# An antibody against a cofactor biosynthesis domain

Our starting design was an antibody Fv whose heavy chain (HC) and light chain (LC) sat across strands, loops and helices of the target, a bacterial dinitrogenase iron-molybdenum cofactor biosynthesis domain-containing protein. Every structure and outcome here was computed rather than measured.

Target: MKIAVAAVGKDPISEISPRSGRSKFYLIFDDRVNLLEVLSNPFSRGGGGAGFGVAKMLADKKVDIVIGNQKGEHFEEALQARGIEYYQMTGAAKDAVALILGTEKKKEA

Starting design: VH: EVQLVQSGAEVKKPGSSVKVSCKASGYTGILDYIHWVRQAPGQGLEWIGYININNGFKKYAQKFQGRVTLTSDKSTSTAYMELSSLRSEDTAVYYCARVRPAYPEEPVWGQGTTVTVSS VL: DIQMTQSPSSLSASVGDRVTITCRASEHIDDELSWYQQKPGKVPKLLIYNADNLAEGVPSRFSGSGSGTDFTLTISSLQPEDVATYYCQHEESRAWTFGQGTRLEIK

Co-folded model of the target and the binder:
Amino acid sequence: MKIAVAAVGKDPISEISPRSGRSKFYLIFDDRVNLLEVLSNPFSRGGGGAGFGVAKMLADKKVDIVIGNQKGEHFEEALQARGIEYYQMTGAAKDAVALILGTEKKKEA
Amino acid sequence: EVQLVQSGAEVKKPGSSVKVSCKASGYTGILDYIHWVRQAPGQGLEWIGYININNGFKKYAQKFQGRVTLTSDKSTSTAYMELSSLRSEDTAVYYCARVRPAYPEEPVWGQGTTVTVSS
Amino acid sequence: DIQMTQSPSSLSASVGDRVTITCRASEHIDDELSWYQQKPGKVPKLLIYNADNLAEGVPSRFSGSGSGTDFTLTISSLQPEDVATYYCQHEESRAWTFGQGTRLEIK
């Protein structure tokens, strides 16, 4: 499972972007909360249709879930059309991923 | 502690519909996926689709697109599978199954619901 | 659409035999493959996940191997209670695909 977070920066502790379809970055995590990839958003300053471009880009990366801070019906609809769930959350990207998974990291003795 | 309890056996006529329920207990999570799988007598396992019980997000196997409807009731933690325009080849045991994304080694299966379609 | 093809469709073996069941994916699926056991009248039970990880409580005579397109389930020494149908299963974007199954019987 791959979870992308619309983020204001490249760091796992970066804040979730208030512009989910036009964020500067998408941080892709696995279901163990490991950062797999950081994508720069080529649509961040584009005109209309940015949400559709992002949805295609993330679908091509096999993303299952997108986390953003904005309630965005058009972006959410574009994601849903490609089988991607959307969640509205705030805070640091890594913390939101851990919360949505409901995971506690397995500690080594 | 996590259990899936399904509704009882159904006997249906061709052309009718059936709605099978799957009540989840002992679990509270944001990502709560209930899969539906059927098995005709003497046949293999066949995936029907899944639903996220909390937000209603769903996906169907192409074979069932147009005849199956998956729904959920978040307040009762119950998933439903409705299959319409029933035929004799829809006679099967229908299972629900839950796998948490972070714990793929711990699947939970419902007991199965026998649906018999006969004239 | 990814298809999972199991071989053989059915198998008879004696207690103590080494049994091998194969599963081939129509596309490269890395290690995203599980094996299920279903005994007559019972619900499916997970044996192996991620191609080679033994599920909790599964006897050590069961093992899985492979990656890419070709996968194998092995029973090192067949026991009477291993009479079942075995299914491989792949998951992609939460969509499941099962193999056709391999029915295992004791001679």
């Amino acid at each position: 499972m791959k979870i992308a977070v619309a983020a204001v920066g490249k760091d796992p502790i970066s804040e979730i972007s208030p512009r989910s379809g036009r964020s500067k970055f998408y941080l892709i995590f696995d279901d163990r909360v490991n950062l797999l990839e950081v994508l720069s958003n080529p649509f961040s300053r584009g005109g209309g249709g940015a949400g559709f471009g992002v949805a295609k880009m993330l679908a091509d990366k096999k993303v299952d879930i997108v986390i953003g801070n904005q309630k965005g019906e058009h972006f959410e609809e574009a994601l849903q059309a490609r089988g991607i769930e959307y969640y509205q959350m705030t805070g640091a990207a890594k913390d939101a991923v851990a919360l949505i998974l409901g995971t506690e990291k397995k500690k080594e003795a | 502690e996590v259990q899936l309890v399904q509704s009882g056996a159904e006997v249906k006529k061709p052309g009718s519909s059936v709605k099978v329920s799957c009540k989840a207990s002992g679990y509270t999570g944001i990502l709560d996926y209930i899969h539906w799988v059927r098995q005709a007598p003497g046949q293999g396992l066949e995936w029907i689709g899944y639903i996220n019980i909390n937000n209603g997000f769903k996906k169907y196997a192409q074979k069932f697109q147009g005849r199956v409807t998956l729904t959920s009731d978040k307040s009762t933690s119950t998933a439903y599978m409705e299959l319409s325009s029933l035929r004799s080849e829809d006679t099967a045991v229908y299972y629900c199954a839950r796998v948490r994304p972070a714990y793929p080694e711990e699947p939970v299966w419902g007991q199965g619901t026998t649906v018999t379609v006969s004239s | 659409d990814i298809q999972m093809t199991q071989s053989p469709s059915s198998l008879s073996a004696s207690v103590g035999d080494r049994v091998t069941i194969t599963c081939r994916a129509s596309e490269h699926i890395d290690d995203e493959l599980s094996w299920y056991q279903q005994k007559p009248g019972k619900v499916p039970k997970l044996l192996i996940y991620n191609a080679d990880n033994l599920a909790e409580g599964v006897p050590s005579r069961f093992s899985g191997s492979g990656s890419g397109t070709d996968f194998t389930l092995t029973i090192s020494s067949l026991q009477p209670e291993d009479v079942a149908t075995y299914y491989c299963q792949h998951e992609e974007s939460r969509a499941w695909t099962f193999g056709q199954g391999t029915r295992l019987e004791i001679k």

Numbering runs sequentially along each chain, and residues without HC or LC belong to the target.

HC Ile30 and HC Leu31 rested on Tyr87 and Ile100, while HC Phe57 covered Gln80 and the stretch from Gly83 to Glu85. HC Tyr33, HC Asn52 and HC Asn55 hydrogen-bonded to Glu85, the asparagines also reaching Tyr87. LC Arg94 formed salt bridges with Asp64 and Glu85. Each candidate was built on, and compared with, the best design so far, which we'll call the reference.

## HC tyrosine 103 to histidine, LC glutamate 32 to tyrosine

HC Tyr103 only grazed Glu104, and LC Glu32 had no steady partner. Due to these replacements, the predicted interaction was reinforced, and both were kept. The histidine brushed Gly102, the new tyrosine brushed Met1 and Asp30 through Arg32, and LC Asp31 gained a salt bridge with Arg32. Removing negative charge near the target's aspartates may have helped.

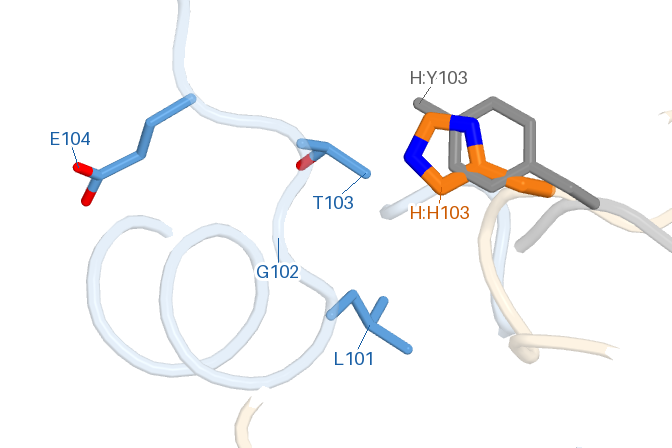
HC tyrosine 103 to histidine near Gly102 and Glu104, with the old side chain gray, the new one orange and target residues blue. The close-ups each come from a single predicted structure, whose polar contacts are dashed; the text follows the consensus of the predictions, so the two can differ.

## HC proline 107 to valine, LC glutamate 91 to tyrosine

Neither original residue held a steady target contact. Predicted affinity turned out higher, and this candidate became the reference. The new residues made no lasting contact either, but HC His103 gained a hydrogen bond to the Leu101 backbone, and LC Tyr32 bonded to and leaned on Asp31. Perhaps the loops had settled differently.

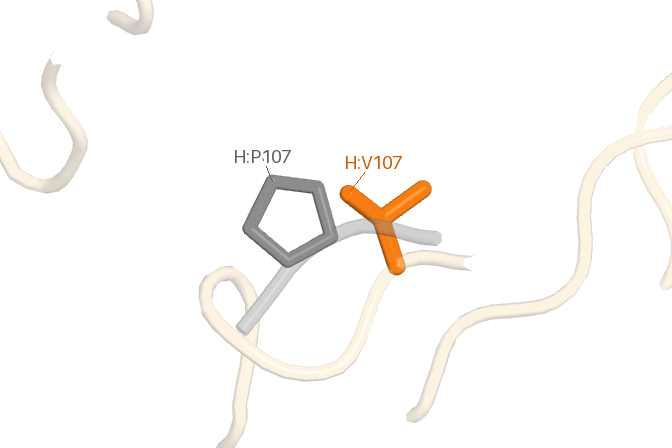
HC proline 107 to valine, with no target residue close enough to draw.

## HC proline 101 to arginine, HC histidine 103 to isoleucine

The proline lay against Met1, and the histidine bonded to the backbone of Leu101 and Gly102. After these replacements, the binder was predicted to bind far more loosely. Arginine settled against Leu101, while isoleucine, whose side chain cannot hydrogen-bond, lost contact. Leaving that backbone unpartnered probably contributed.

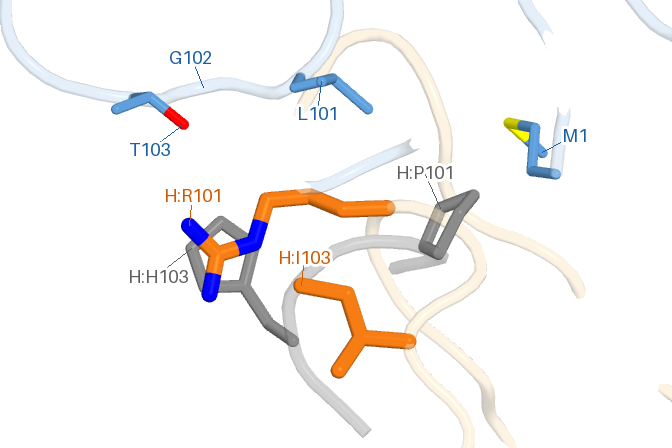
HC proline 101 to arginine and HC histidine 103 to isoleucine, near Met1, Leu101 and Gly102.

## HC phenylalanine 57 to tryptophan, LC tyrosine 32 to aspartate

The phenylalanine covered Gly83 through Glu85, and the tyrosine held Asp31. In the model, this variant seemed to bind much less strongly than the reference. Tryptophan covered the same patch plus Gln80, but aspartate merely grazed Met1. That made the aspartate the likelier culprit, since it put negative charge near Asp31.

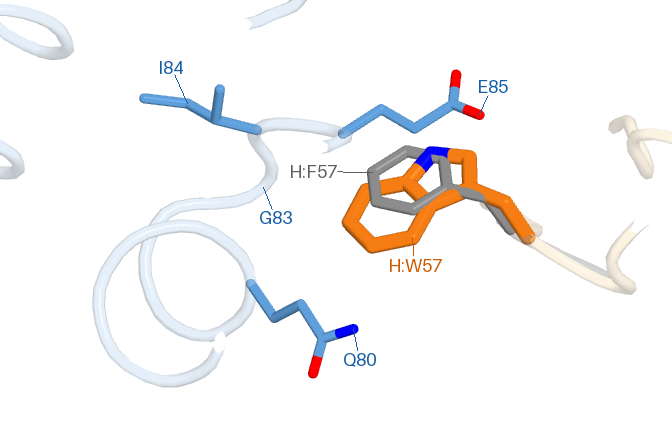
HC phenylalanine 57 to tryptophan, beside Gln80, Gly83, Ile84 and Glu85.

## HC leucine 31 to phenylalanine, HC tyrosine 33 to phenylalanine, HC asparagine 55 to arginine, LC serine 93 to phenylalanine

The leucine nestled against Ile65, Tyr87 and Ile100. The tyrosine and asparagine bonded to Glu85, the latter also to Tyr87, and the serine bonded to Asp64. Basically, this combination pushed predicted binding sharply downward. No reliable binding arrangement emerged, so we could not single out a cause.

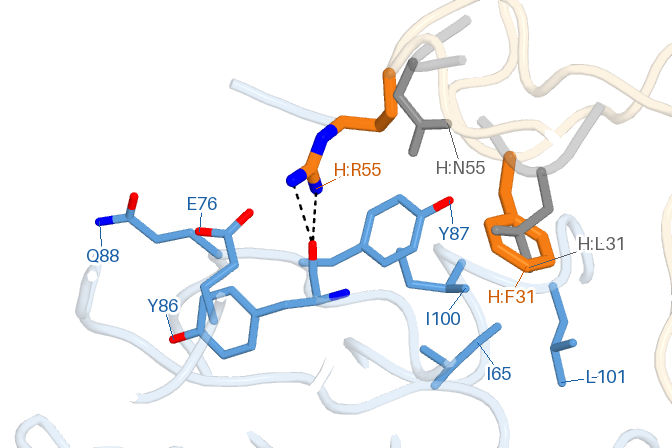
HC leucine 31 to phenylalanine and HC asparagine 55 to arginine, near Ile65, Tyr87 and Ile100.

## HC tyrosine 27 to tryptophan, HC leucine 31 to lysine

The tyrosine had no steady partner, while the leucine occupied that largely hydrophobic patch. Owing to these replacements, the modelled complex weakened greatly. Tryptophan found no partner either. Lysine bonded to Tyr87 but left Ile65, and HC Ile30 lost Tyr87 and Ile100. A charged side chain probably suited this surface poorly.

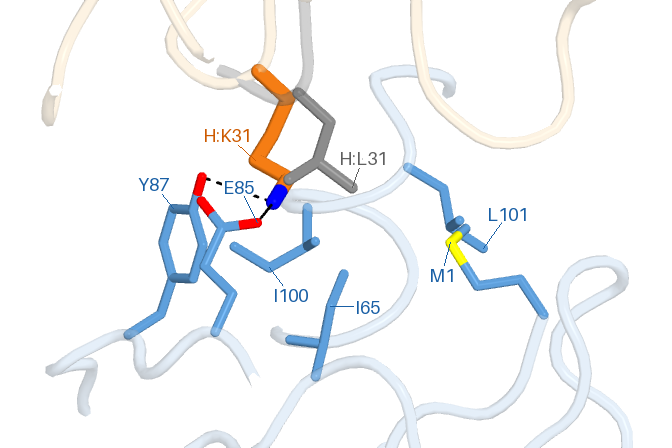
HC leucine 31 to lysine, beside Ile65, Tyr87 and Ile100.

## LC aspartate 31 to asparagine, LC arginine 94 to asparagine

The aspartate paired with Arg32, and the arginine engaged Met1, Asp64, Gly83 and Glu85. Despite the loss of both charges, the predicted interaction was essentially undisturbed, and the reference stayed. LC Asn31 hydrogen-bonded to Arg32, LC Asn94 still touched Met1, and HC Lys59 picked up the Gly83 backbone. These contacts may have made up for the salt bridges.

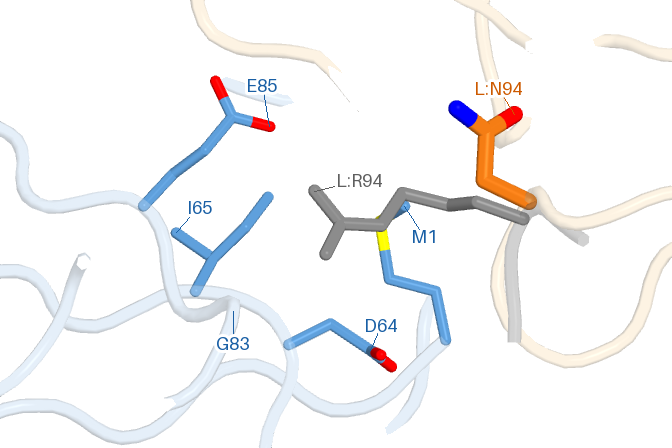
LC arginine 94 to asparagine, near Met1, Asp64 and Glu85.

## HC tyrosine 33 to asparagine, HC phenylalanine 57 to leucine

The tyrosine bonded to Glu85, and the phenylalanine spanned Gly83 through Glu85. Computed affinity turned out far lower. The shorter asparagine lost contact, leucine touched only Glu85, and HC Asn52 and HC Asn55 both released that glutamate. The two rings had apparently helped organize this hydrogen-bond network.

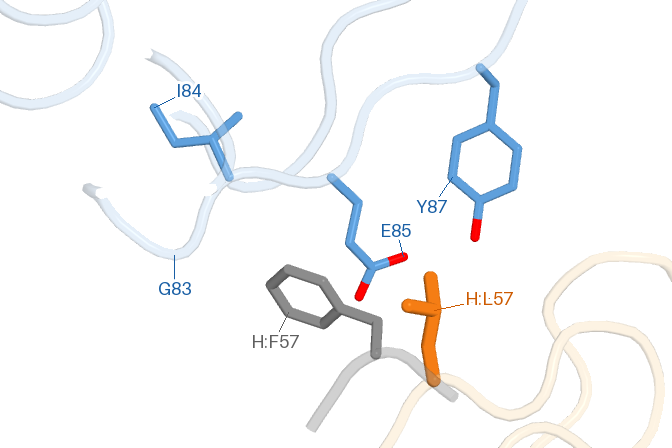
HC phenylalanine 57 to leucine, near Gly83, Ile84 and Glu85.

## HC alanine 102 to glycine, LC tyrosine 32 to glutamate

The alanine touched Leu101, and the tyrosine held Asp31. Afterward, the binder was expected to bind much more loosely. Glycine's backbone bonded to Asp31, but HC His103 lost its backbone partners. Glutamate bonded to the Met1 backbone while sitting close to Asp31, again suggesting repulsion between like charges.

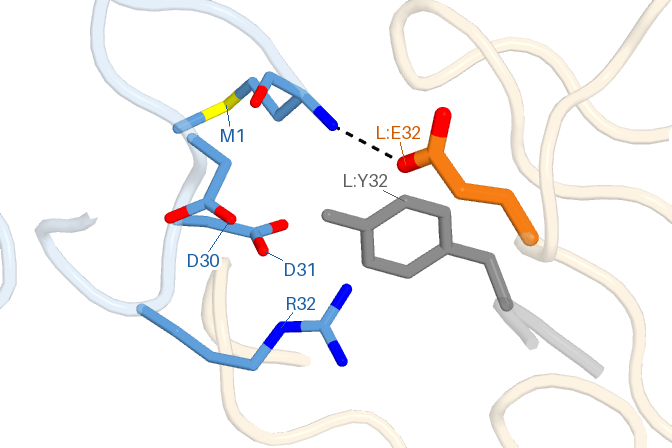
LC tyrosine 32 to glutamate, near Met1, Asp30, Asp31 and Arg32.

## HC phenylalanine 57 to valine, HC proline 101 to alanine

The phenylalanine lay over Gly83 through Glu85, and the proline against Met1. This variant was predicted to bind less strongly than the reference. Alanine kept Met1, but valine, like leucine earlier, reached only Glu85. That stretch seemed to prefer a broad aromatic face.

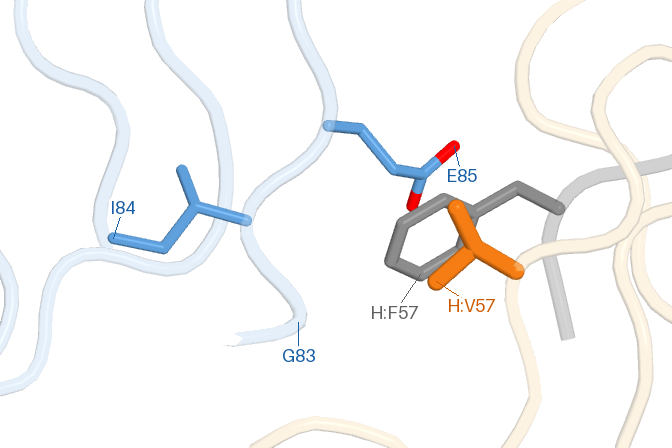
HC phenylalanine 57 to valine, beside Gly83, Ile84 and Glu85.

## HC arginine 100 to proline, LC aspartate 31 to glutamine

The arginine skimmed Leu101 and Gly102, and the aspartate paired with Arg32. Together, these replacements pushed computed binding downward. Neither new residue held the target, and HC His103 again lost its backbone bonds. Proline may have reshaped the loop, though losing the Arg32 contact could also have mattered.

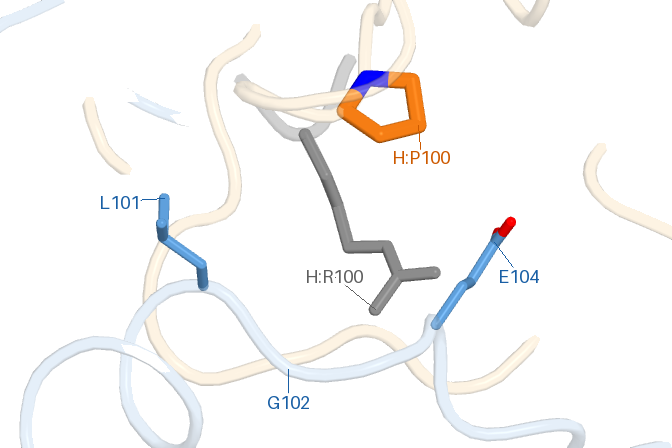
HC arginine 100 to proline, near Leu101, Gly102 and Glu104.

## HC glycine 29 to tyrosine, HC valine 99 to tyrosine, HC glutamate 105 to aspartate, LC alanine 95 to serine

None of these residues touched the target steadily. Owing to the replacements, the modelled complex strengthened, and all were carried forward. The new residues also lacked steady contacts, although HC Tyr33 now leaned on Glu85 and HC Ala102 on Asp31. The benefit was presumably indirect, and no single replacement could be credited.

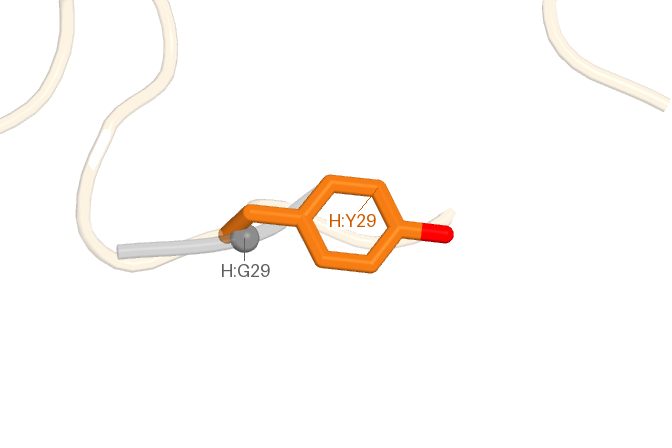
HC glycine 29 to tyrosine, with no target residue near enough to show.

## HC leucine 31 to asparagine, HC asparagine 52 to proline

The leucine rested on Ile65, Tyr87 and Ile100, and the asparagine bonded to Glu85 and Tyr87. Due to this pair, the predicted interaction was severely undermined. The model could not place the antibody with confidence, plausibly because hydrophobic packing and hydrogen bonding were removed together.

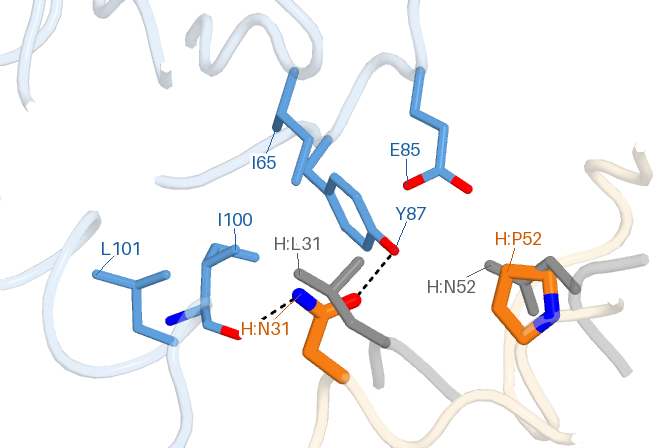
HC leucine 31 to asparagine and HC asparagine 52 to proline, near Ile65, Glu85, Tyr87 and Ile100.

## HC proline 101 to phenylalanine, LC aspartate 31 to phenylalanine

The proline touched Met1, and the aspartate paired with Arg32. Predicted affinity turned out much lower. HC Phe101 met Met1 and Asp31, and LC Phe31 lay against Arg32, but the antibody shifted and LC Asn50 lost its hydrogen bond to Arg32. The rings may have been too bulky here.

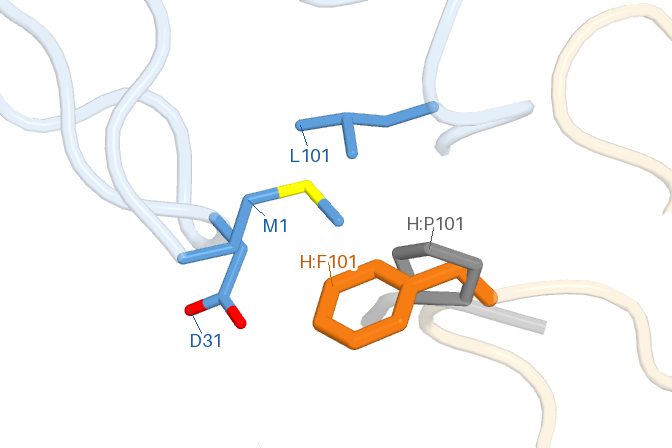
HC proline 101 to phenylalanine, near Met1, Asp31 and Leu101.

## HC phenylalanine 57 to tryptophan, HC histidine 103 to arginine

The phenylalanine covered Gln80 and Gly83 through Glu85, and the histidine held the Leu101 and Gly102 backbone. After these replacements, the binder was expected to bind about as before, so the reference stood. Tryptophan preserved the patch, supporting our earlier suspicion of the aspartate at LC position 32. The new arginine only grazed Thr103, but HC Arg100 took over the backbone bonds, which probably compensated.

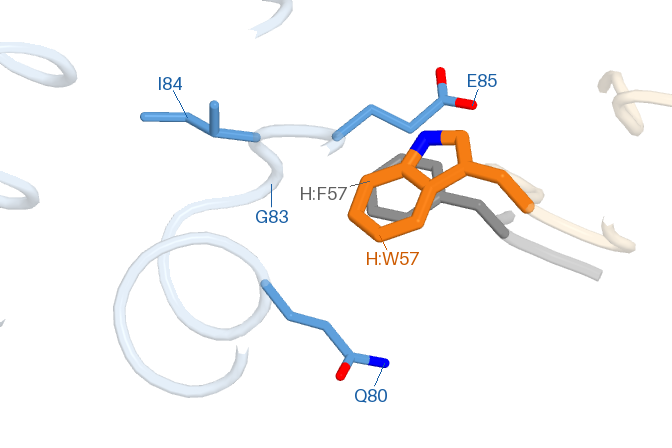
HC phenylalanine 57 to tryptophan, against Gln80, Gly83, Ile84 and Glu85.

## What this target wants

The best design carried HC Tyr29, Tyr99, His103, Asp105 and Val107, with LC Tyr32, Tyr91 and Ser95. Its interface was modelled confidently, and it was predicted to bind far better than the start.

Final design: VH: EVQLVQSGAEVKKPGSSVKVSCKASGYTYILDYIHWVRQAPGQGLEWIGYININNGFKKYAQKFQGRVTLTSDKSTSTAYMELSSLRSEDTAVYYCARYRPAHPDEVVWGQGTTVTVSS VL: DIQMTQSPSSLSASVGDRVTITCRASEHIDDYLSWYQQKPGKVPKLLIYNADNLAEGVPSRFSGSGSGTDFTLTISSLQPEDVATYYCQHYESRSWTFGQGTRLEIK

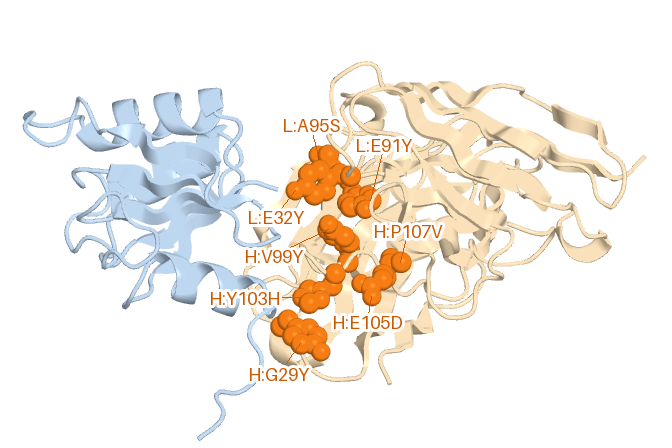
The final complex, with the target pale blue, the binder pale orange and side chains differing from the start as orange spheres.

Most replacements came with untested alternatives to blame or credit, because none was made alone. Still, the predictions favored aliphatic side chains at HC 30 and 31 against the patch of Ile65, Tyr87 and Ile100, and an aromatic ring at HC 57 over Gly83 through Glu85. They favored HC Tyr33, HC Asn52 and HC Asn55 as hydrogen-bond partners for Glu85, and a donor such as HC His103 for the Leu101 and Gly102 backbone. They also favored tyrosine at LC 32 beside Asp31, and a short polar partner for Arg32 at LC 31. The salt bridges of LC Arg94 appeared replaceable.

The predictions argued against acids at LC 32, polar residues at HC 31, aliphatic residues at HC 57 and bulk at HC 101. The improved candidates all left the main contacts in place and changed residues that scarcely touched the target.